Nanobody swaps against a DUF1330 domain-containing protein

The starting design is a nanobody set against a largely helical patch on a DUF1330 domain-containing protein from Pseudomonadota. All structures and outcomes here are inferred by computation, not measured.

Target: MAAFVVVEMEVKDPAAKDRYSKAAGPTIKEFGGEFVAAGAWTQLAGDPGLKNGGIIRFESREQALAWYNSPSYQAALADRDAGMTCRFHLIG

Starting nanobody: QVQLQQSGGGLVQAGGSLRLSCAASGRTFSSGDYGWFRQAPGKEREFVGGIKAKEDTITYADSVRGRFTISRDDAKATVYLQMNSLKPEDTAVYYCATVAIYRDGGRYRNKLIWGQGTQVTVSS

Structure prediction before any mutation:
Amino acid sequence: MAAFVVVEMEVKDPAAKDRYSKAAGPTIKEFGGEFVAAGAWTQLAGDPGLKNGGIIRFESREQALAWYNSPSYQAALADRDAGMTCRFHLIG
Amino acid sequence: QVQLQQSGGGLVQAGGSLRLSCAASGRTFSSGDYGWFRQAPGKEREFVGGIKAKEDTITYADSVRGRFTISRDDAKATVYLQMNSLKPEDTAVYYCATVAIYRDGGRYRNKLIWGQGTQVTVSS
Repeated sequence: MAAFVVVEMEVKDPAAKDRYSKAAGPTIKEFGGEFVAAGAWTQLAGDPGLKNGGIIRFESREQALAWYNSPSYQAALADRDAGMTCRFHLIG
Repeated sequence: QVQLQQSGGGLVQAGGSLRLSCAASGRTFSSGDYGWFRQAPGKEREFVGGIKAKEDTITYADSVRGRFTISRDDAKATVYLQMNSLKPEDTAVYYCATVAIYRDGGRYRNKLIWGQGTQVTVSS
């Protein structure tokens, strides 16, 4: 059953975010992940939230978790946390 | 398949040092990425540092930078975590991890392989 990582984010430091994206992008592919949507989004209702995000499809929950916890992805977290405010959730 | 056997660890006073070892069995040691993680009681597992074999790059979490050193010995198929200037907040179970390829229904997939964990306790 497919699983989805839902990312909400806003950029704090564009240079750090760019370093994160360059390091993290290949790790998604390594575990069979694929962005199904990404970019700025329009809030339709609810309390104010983060203004950008993405949805990454994985073939299973196991693959999504293996990706998130991989040494390669985790090595990028310092740049992620310097570069953006974010929330990551897993559905599936 | 790939297995990780950890050793080292134990009880040490603050300011002391320990070296953890993570020995790999299988054919993917020198081509694989390795990471060290830790989990303190009541906390989520966190990345400590890792070595990216393809780029020969070593990365550390900010909390350990300058105190911990990762190295590898290709002849022994072993990755090390040298921990210096230990603090009570370094107390945790330490895990090594690597990515290995496995077959699933005729496909190749990446799997995250964990070592068994090694307790490190730093007393004040």

Numbering runs sequentially along each chain, not by an antibody scheme. In the binder's CDR3, R107 and R109 form salt bridges with target E59, V99 and N110 rest on target F31, and L112 lies against target A66, N69 and S70. Binder framework residues F37 and F47 meet target Q74, and D33 in CDR1 hydrogen-bonds to target S72.

Each step makes swaps in the template, the binder that leads at that point.

Q: Does K52L make a better binder, a worse one or an equivalent one?

A: A better one, by prediction. In CDR2, lysine only grazes target S72, while leucine settles against target P71, S72 and A75. A nonpolar side chain probably suits the proline ring and alanine methyl better than a charged one. Although binder D33 loses its hydrogen bond to target S72, K52L joins the template.

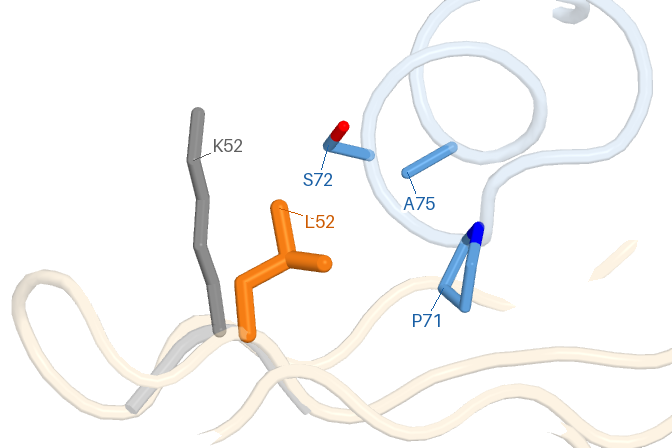
K52L beside target P71, S72 and A75, with the old side chain gray, the new one orange and target residues blue. Each close-up shows one of several predicted models, with close polar atoms joined by dashes; the text counts only contacts that most of the models share.

Q: If built, would a variant with T59V and N110P beat the template?

A: Most likely, the prediction says. Binder V59 in CDR2 keeps threonine's contact with target A75, with a methyl replacing the hydroxyl. In CDR3, P110 stays on target F31 but gives up asparagine's hydrogen bond to the backbone of target E30. Either a less polar surface or a stiffer loop could help, and both swaps are carried forward.

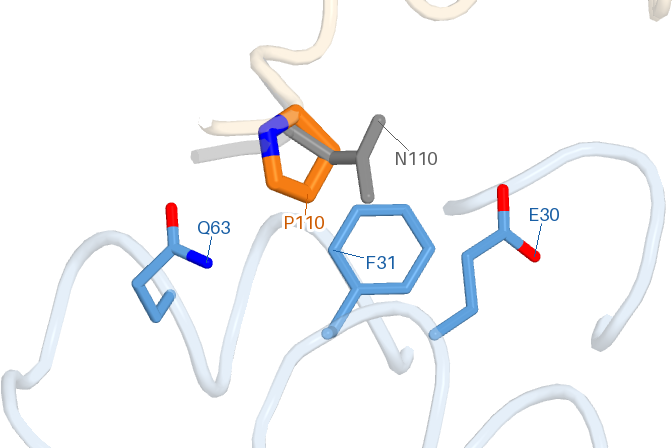
N110P with target E30, F31 and Q63.

Q: Is the variant with G35I and R107Y worse than the template?

A: Yes, it is predicted to be far worse. In CDR1, glycine skims target P71 and isoleucine only skims target S70. Y107 loses arginine's salt bridge to target E59, and binder F47 leaves target A75. Crowding at position 35, the lost charge or both may be responsible.

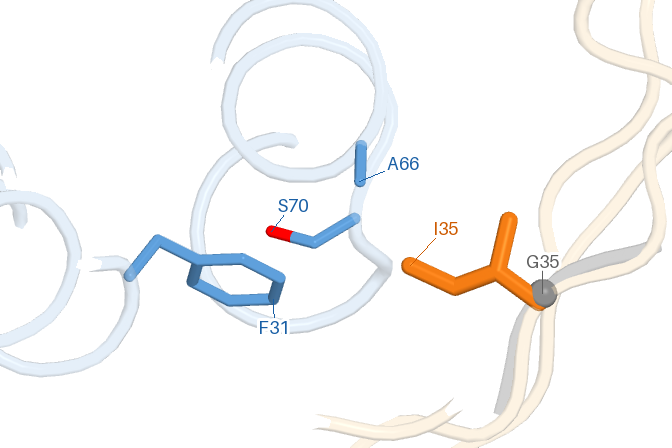
G35I with target F31, A66 and S70, the old binder laid onto the new pose.

Q: How does R109N with L112Y rate: better, worse or equivalent?

A: Far worse, as modelled. In the template, R109 pairs with target E59 and L112 fits against target A66 and N69. The variant cannot be placed reliably, so its contacts offer no explanation, though tyrosine may be too bulky for leucine's spot.

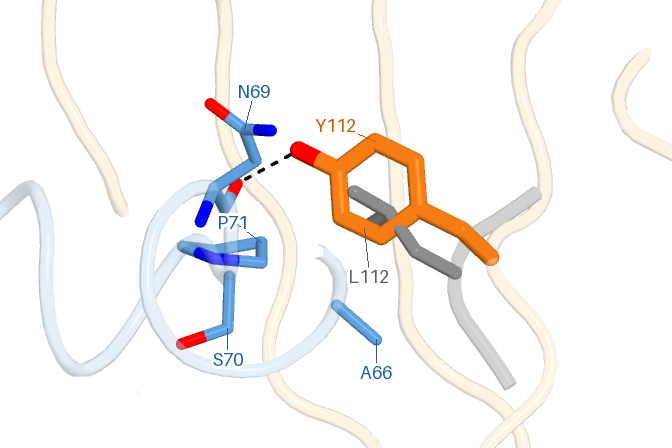
L112Y with target A66, N69, S70 and P71.

Q: Would L52Y with R109K outdo the template?

A: Probably not; it is expected to fall far short. Y52 keeps leucine's contacts with target P71 and S72 and adds A75, while K109 preserves the bridge to target E59. However, binder D33 leaves target P71 and binder R107 loses its own bridge to E59. The larger ring may nudge the whole nanobody out of position.

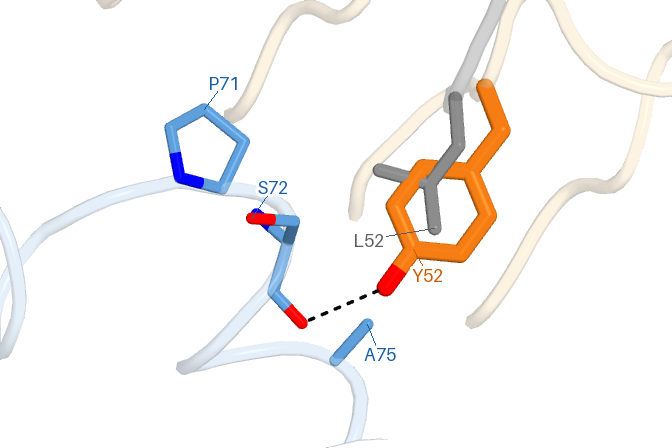
L52Y with target P71, S72 and A75.

Q: Does R107K with R109N bind worse than the template?

A: No, it is predicted to be equivalent. Both salt bridges to target E59 disappear: K107 only brushes that glutamate, and N109 brushes target Q63. These charge pairs seem to add little, perhaps because water competes for them. The template is unchanged.

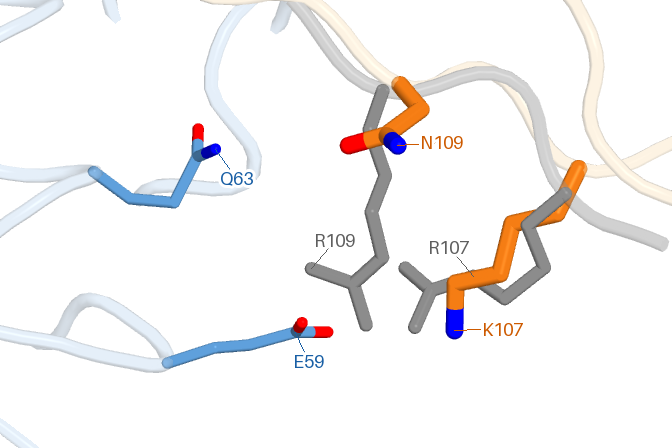
R107K and R109N with target E59 and Q63.

Q: Is I101R better, worse or equivalent?

A: Equivalent, as computed. This CDR3 isoleucine has no lasting contact with the target, whereas arginine forms a salt bridge with target E30. The attraction may only repay the cost of desolvating and immobilizing a long side chain. The swap is not kept.

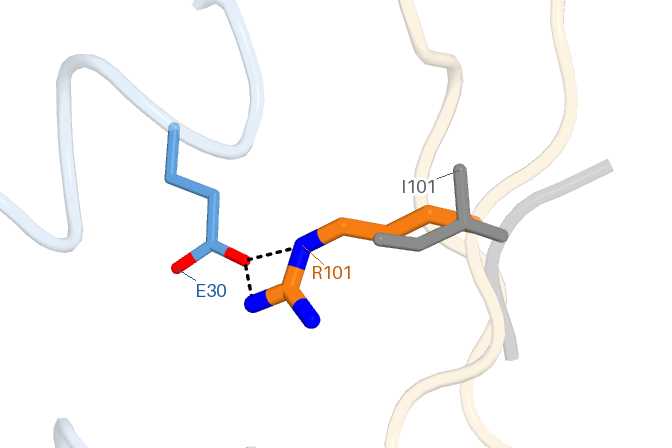
I101R with target E30.

Q: Assuming L52Y and L112Y were built together, would they beat the template?

A: Probably not; the prediction is far poorer. The binder's leucines sit against target P71 and S72 (L52) and A66 and N69 (L112). With tyrosines there, no trustworthy pose emerges. Each has now appeared with two different partners, always with a large drop, hinting that these sites prefer smaller side chains.

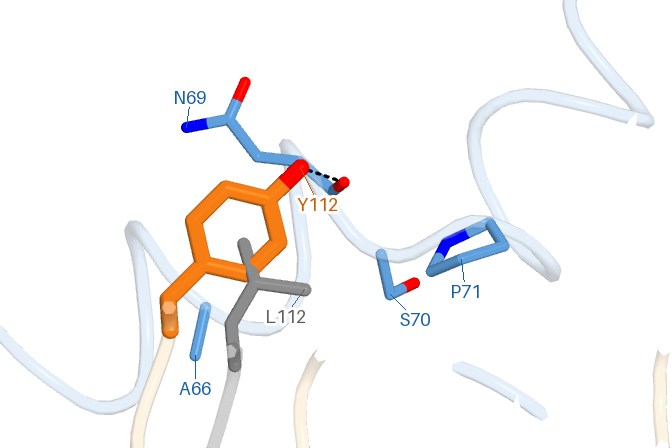
L112Y with target A66, N69, S70 and P71.

Q: Is D33K with L112Y a step down from the template?

A: Yes, a large predicted one. Binder D33 touches target P71 and lies near the like-charged target E30, which a lysine could in principle attract. But L112's fit against target A66 and N69 is altered too, and the pose becomes too uncertain to judge the charge reversal.

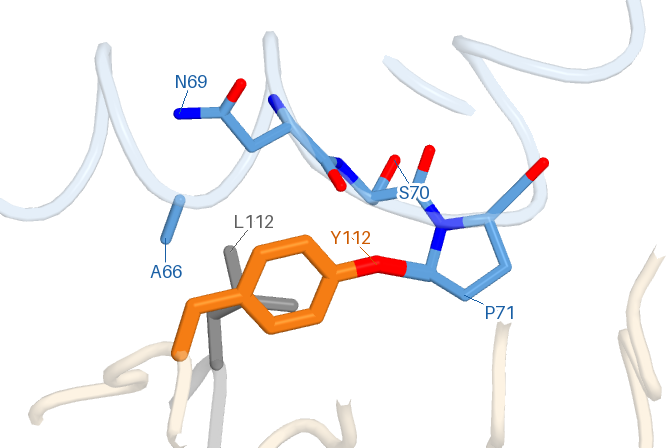
L112Y with target A66, N69, S70 and P71.

Q: What about R109Y: better, worse or the same?

A: About the same, by prediction. Tyrosine gives up the salt bridge to target E59 and makes only glancing contact with target Q63. This lone swap suggests that position 109 needs no positive charge. The template stays as it is.

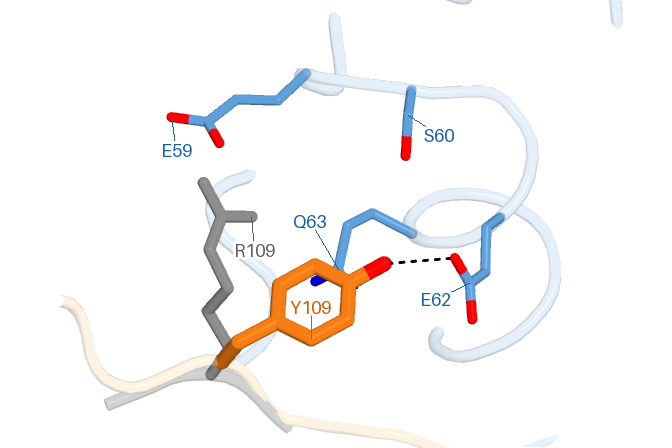
R109Y with target E59, S60, E62 and Q63.

Q: Would an L52I variant beat the template?

A: Probably not; they are expected to be even. Leucine touches target P71 and S72, and isoleucine touches P71 and A75. Either branched, nonpolar shape seems able to cover the proline. Leucine remains.

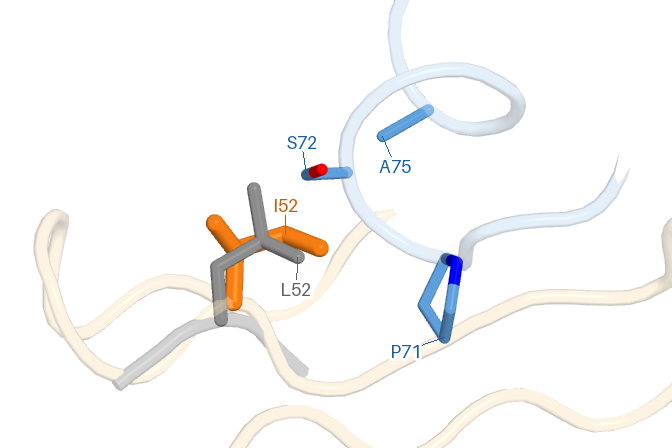
L52I with target P71, S72 and A75.

Q: Is D33H with L52N worse than the template?

A: Yes, far worse in the prediction. H33 lies on target S72, where aspartate lay on P71, and N52 loses leucine's hold on both. Binder F37 picks up target P71, but framework W114 comes off target N69. Lost nonpolar cover at position 52 is a plausible cause, though histidine may share the blame.

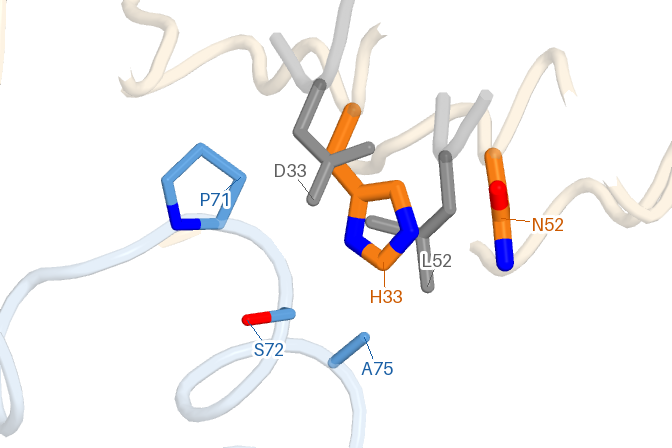
D33H and L52N with target P71, S72 and A75.

Q: Does G35S with R107N come out better, worse or level?

A: Far worse, as modelled. S35 sits more firmly on target P71 than glycine does, and N107 loses the bridge to target E59. Binder F37 gains target N69 while binder F47 leaves target A75. Since R107K with R109N loses that bridge at no evident cost, suspicion leans toward the added side chain at position 35.

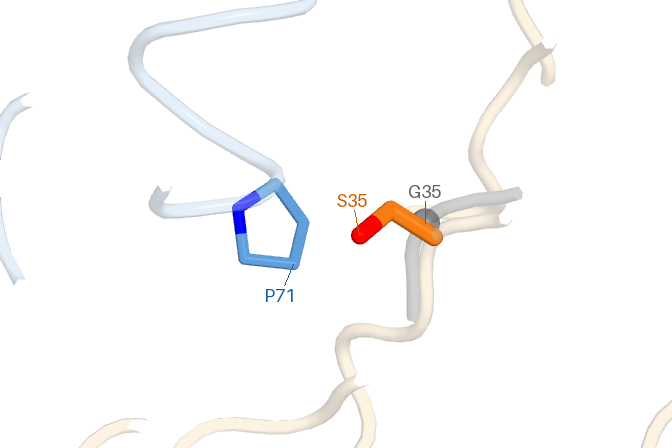
G35S with target P71.

Q: If made, would L52G with V59P surpass the template?

A: Probably not; it is predicted to trail by a wide margin. G52 has no side chain to reach target P71 and S72, and binder P59 retains only a trace of valine's contact with target A75. Binder D33 trades target P71 for a hydrogen bond to S72. CDR2 loses nonpolar contact, and proline may also distort its backbone.

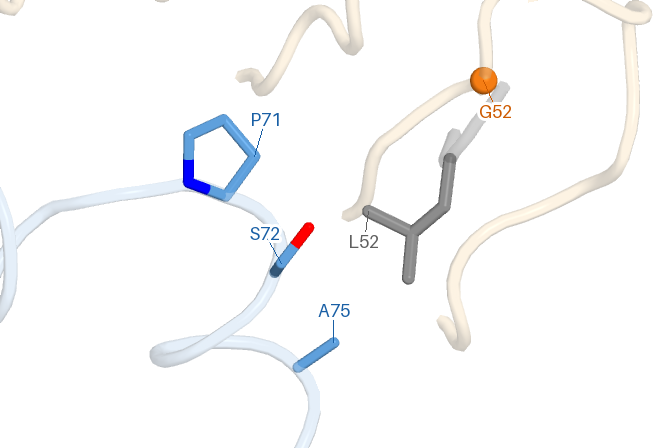
L52G with target P71, S72 and A75.

Q: Is the D33I variant worse than the template?

A: Yes, by a large computed margin. Isoleucine still touches target P71 and removes the like charge near target E30. Binder F37 and F47 gain P71 and binder L112 gains target S70, yet binder L52 loses P71 and binder W114 loses target N69. The aspartate may help set the nanobody's seating, which extra nonpolar contact does not make up for.

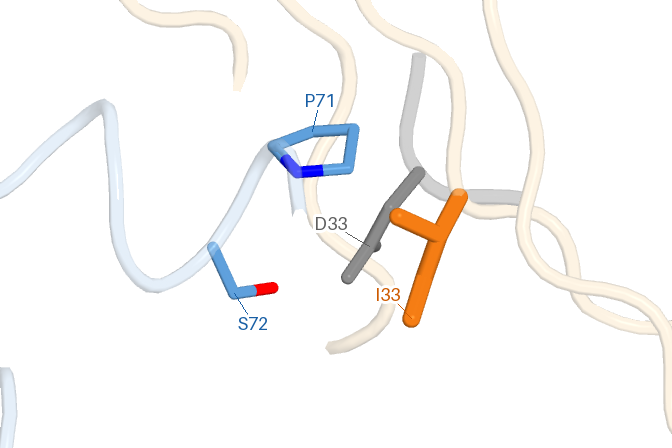
D33I with target P71 and S72.

Q: Where does P110S with L112F land: better, worse or equivalent?

A: Far worse, the prediction says. The swaps replace the proline on target F31 and the leucine on target A66 and N69, and no dependable pose results. Phenylalanine lacks tyrosine's hydroxyl, so ring bulk may be the shared difficulty at position 112, though serine's part is unknown.

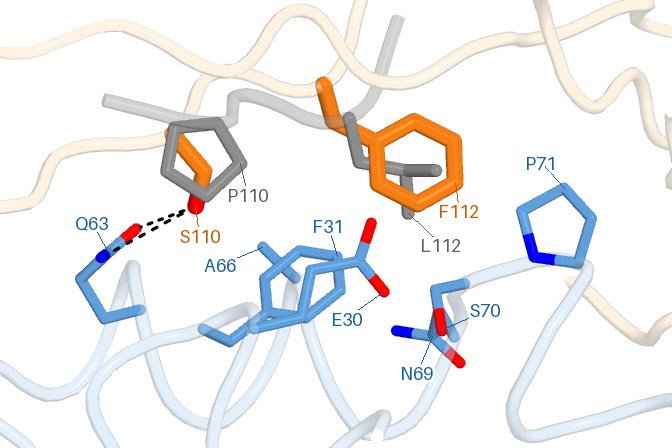
L112F and P110S with target E30, F31, Q63, A66, N69, S70 and P71.

Q: Would G35D with P110D beat the template?

A: Probably not; it is expected to do far worse. In the template, G35 is just within reach of target P71 and P110 rests on target F31. The variant's placement is unresolved. Aspartates could be costly to bury at these spots, and target E30 might repel them.

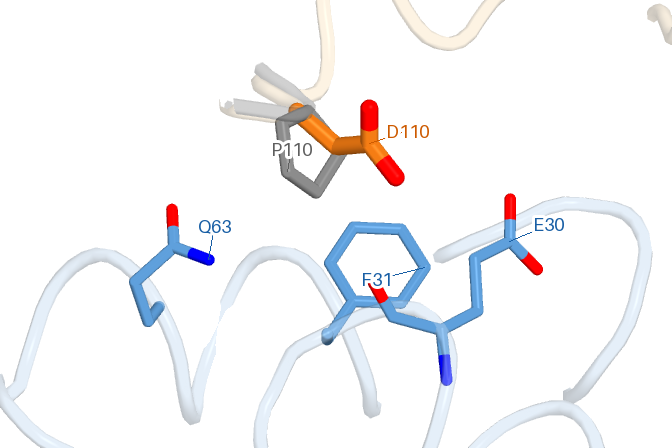
P110D with target E30, F31 and Q63, the variant laid onto the earlier design's pose.

Q: Is R109K with P110N a worse binder than the template?

A: No, it is modelled as equivalent. K109 keeps the bridge to target E59, while N110 stays on target F31 and restores the hydrogen bond to the backbone of target E30. Proline therefore looks optional, and the earlier drop with L52Y and R109K more likely comes from the tyrosine. Neither swap is adopted.

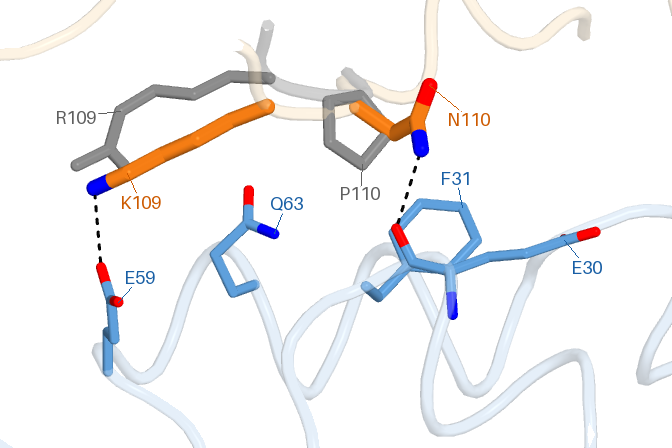
P110N and R109K with target E30, F31, E59 and Q63.

Q: Is Y34R with R109Y better, worse or equivalent?

A: Better, by prediction. In CDR1, R34 only grazes target P71, as tyrosine does, and Y109 gives up the bridge to target E59. Binder D33 now nestles against target S72 and hydrogen-bonds to it, backbone included, while binder L52 leaves S72 and binder V59 leaves target A75. R109Y alone makes no clear difference, so Y34R probably matters, perhaps by repositioning its neighbor D33. Both swaps enter the template.

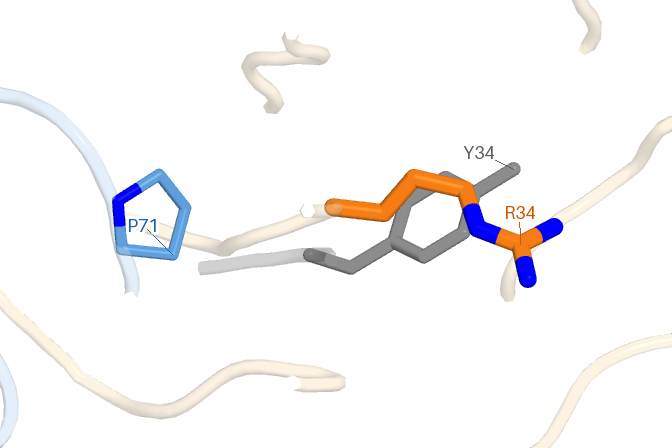
Y34R with target P71.

The best design overall carries Y34R, K52L, T59V, R109Y and N110P. It is predicted to bind far better than the start, with a confidently modelled interface.

Final nanobody: QVQLQQSGGGLVQAGGSLRLSCAASGRTFSSGDRGWFRQAPGKEREFVGGILAKEDTIVYADSVRGRFTISRDDAKATVYLQMNSLKPEDTAVYYCATVAIYRDGGRYYPKLIWGQGTQVTVSS

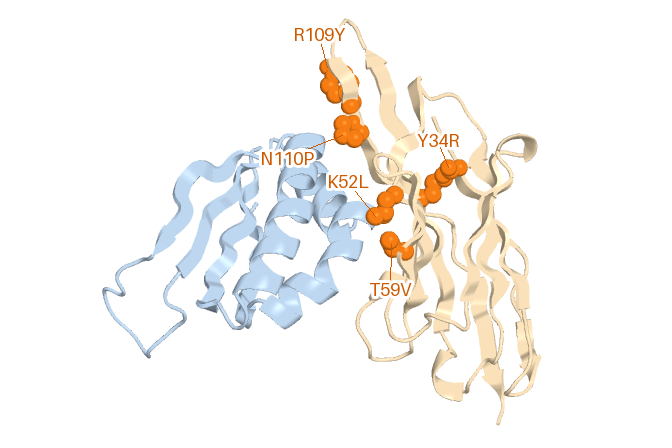
The whole final complex, with the target pale blue, the binder pale orange and side chains that differ from the start as orange spheres.

The predictions favor close cover of the target's helical stretch from P71 to A75. That means leucine or isoleucine at binder position 52 and aspartate at 33, able to hydrogen-bond to target S72, with R34 beside it. Binder F37 and F47 meet target Q74, and W114 meets target N69, in the final model, though none of them is varied.

In CDR3, the favored designs keep leucine at 112 against target A66 and N69, with V99 and either proline or asparagine at 110 on target F31. Salt bridges appear to count for less. Position 109 accepts several side chains, 107 accepts lysine as well as arginine, and a new bridge to target E30 brings no predicted gain.

The clearest swap to avoid is isoleucine at binder position 33. The predictions also disfavor aromatic rings at 112, tyrosine, asparagine or glycine at 52, and replacing G35, although those swaps all come paired with others, so their individual costs remain inferences.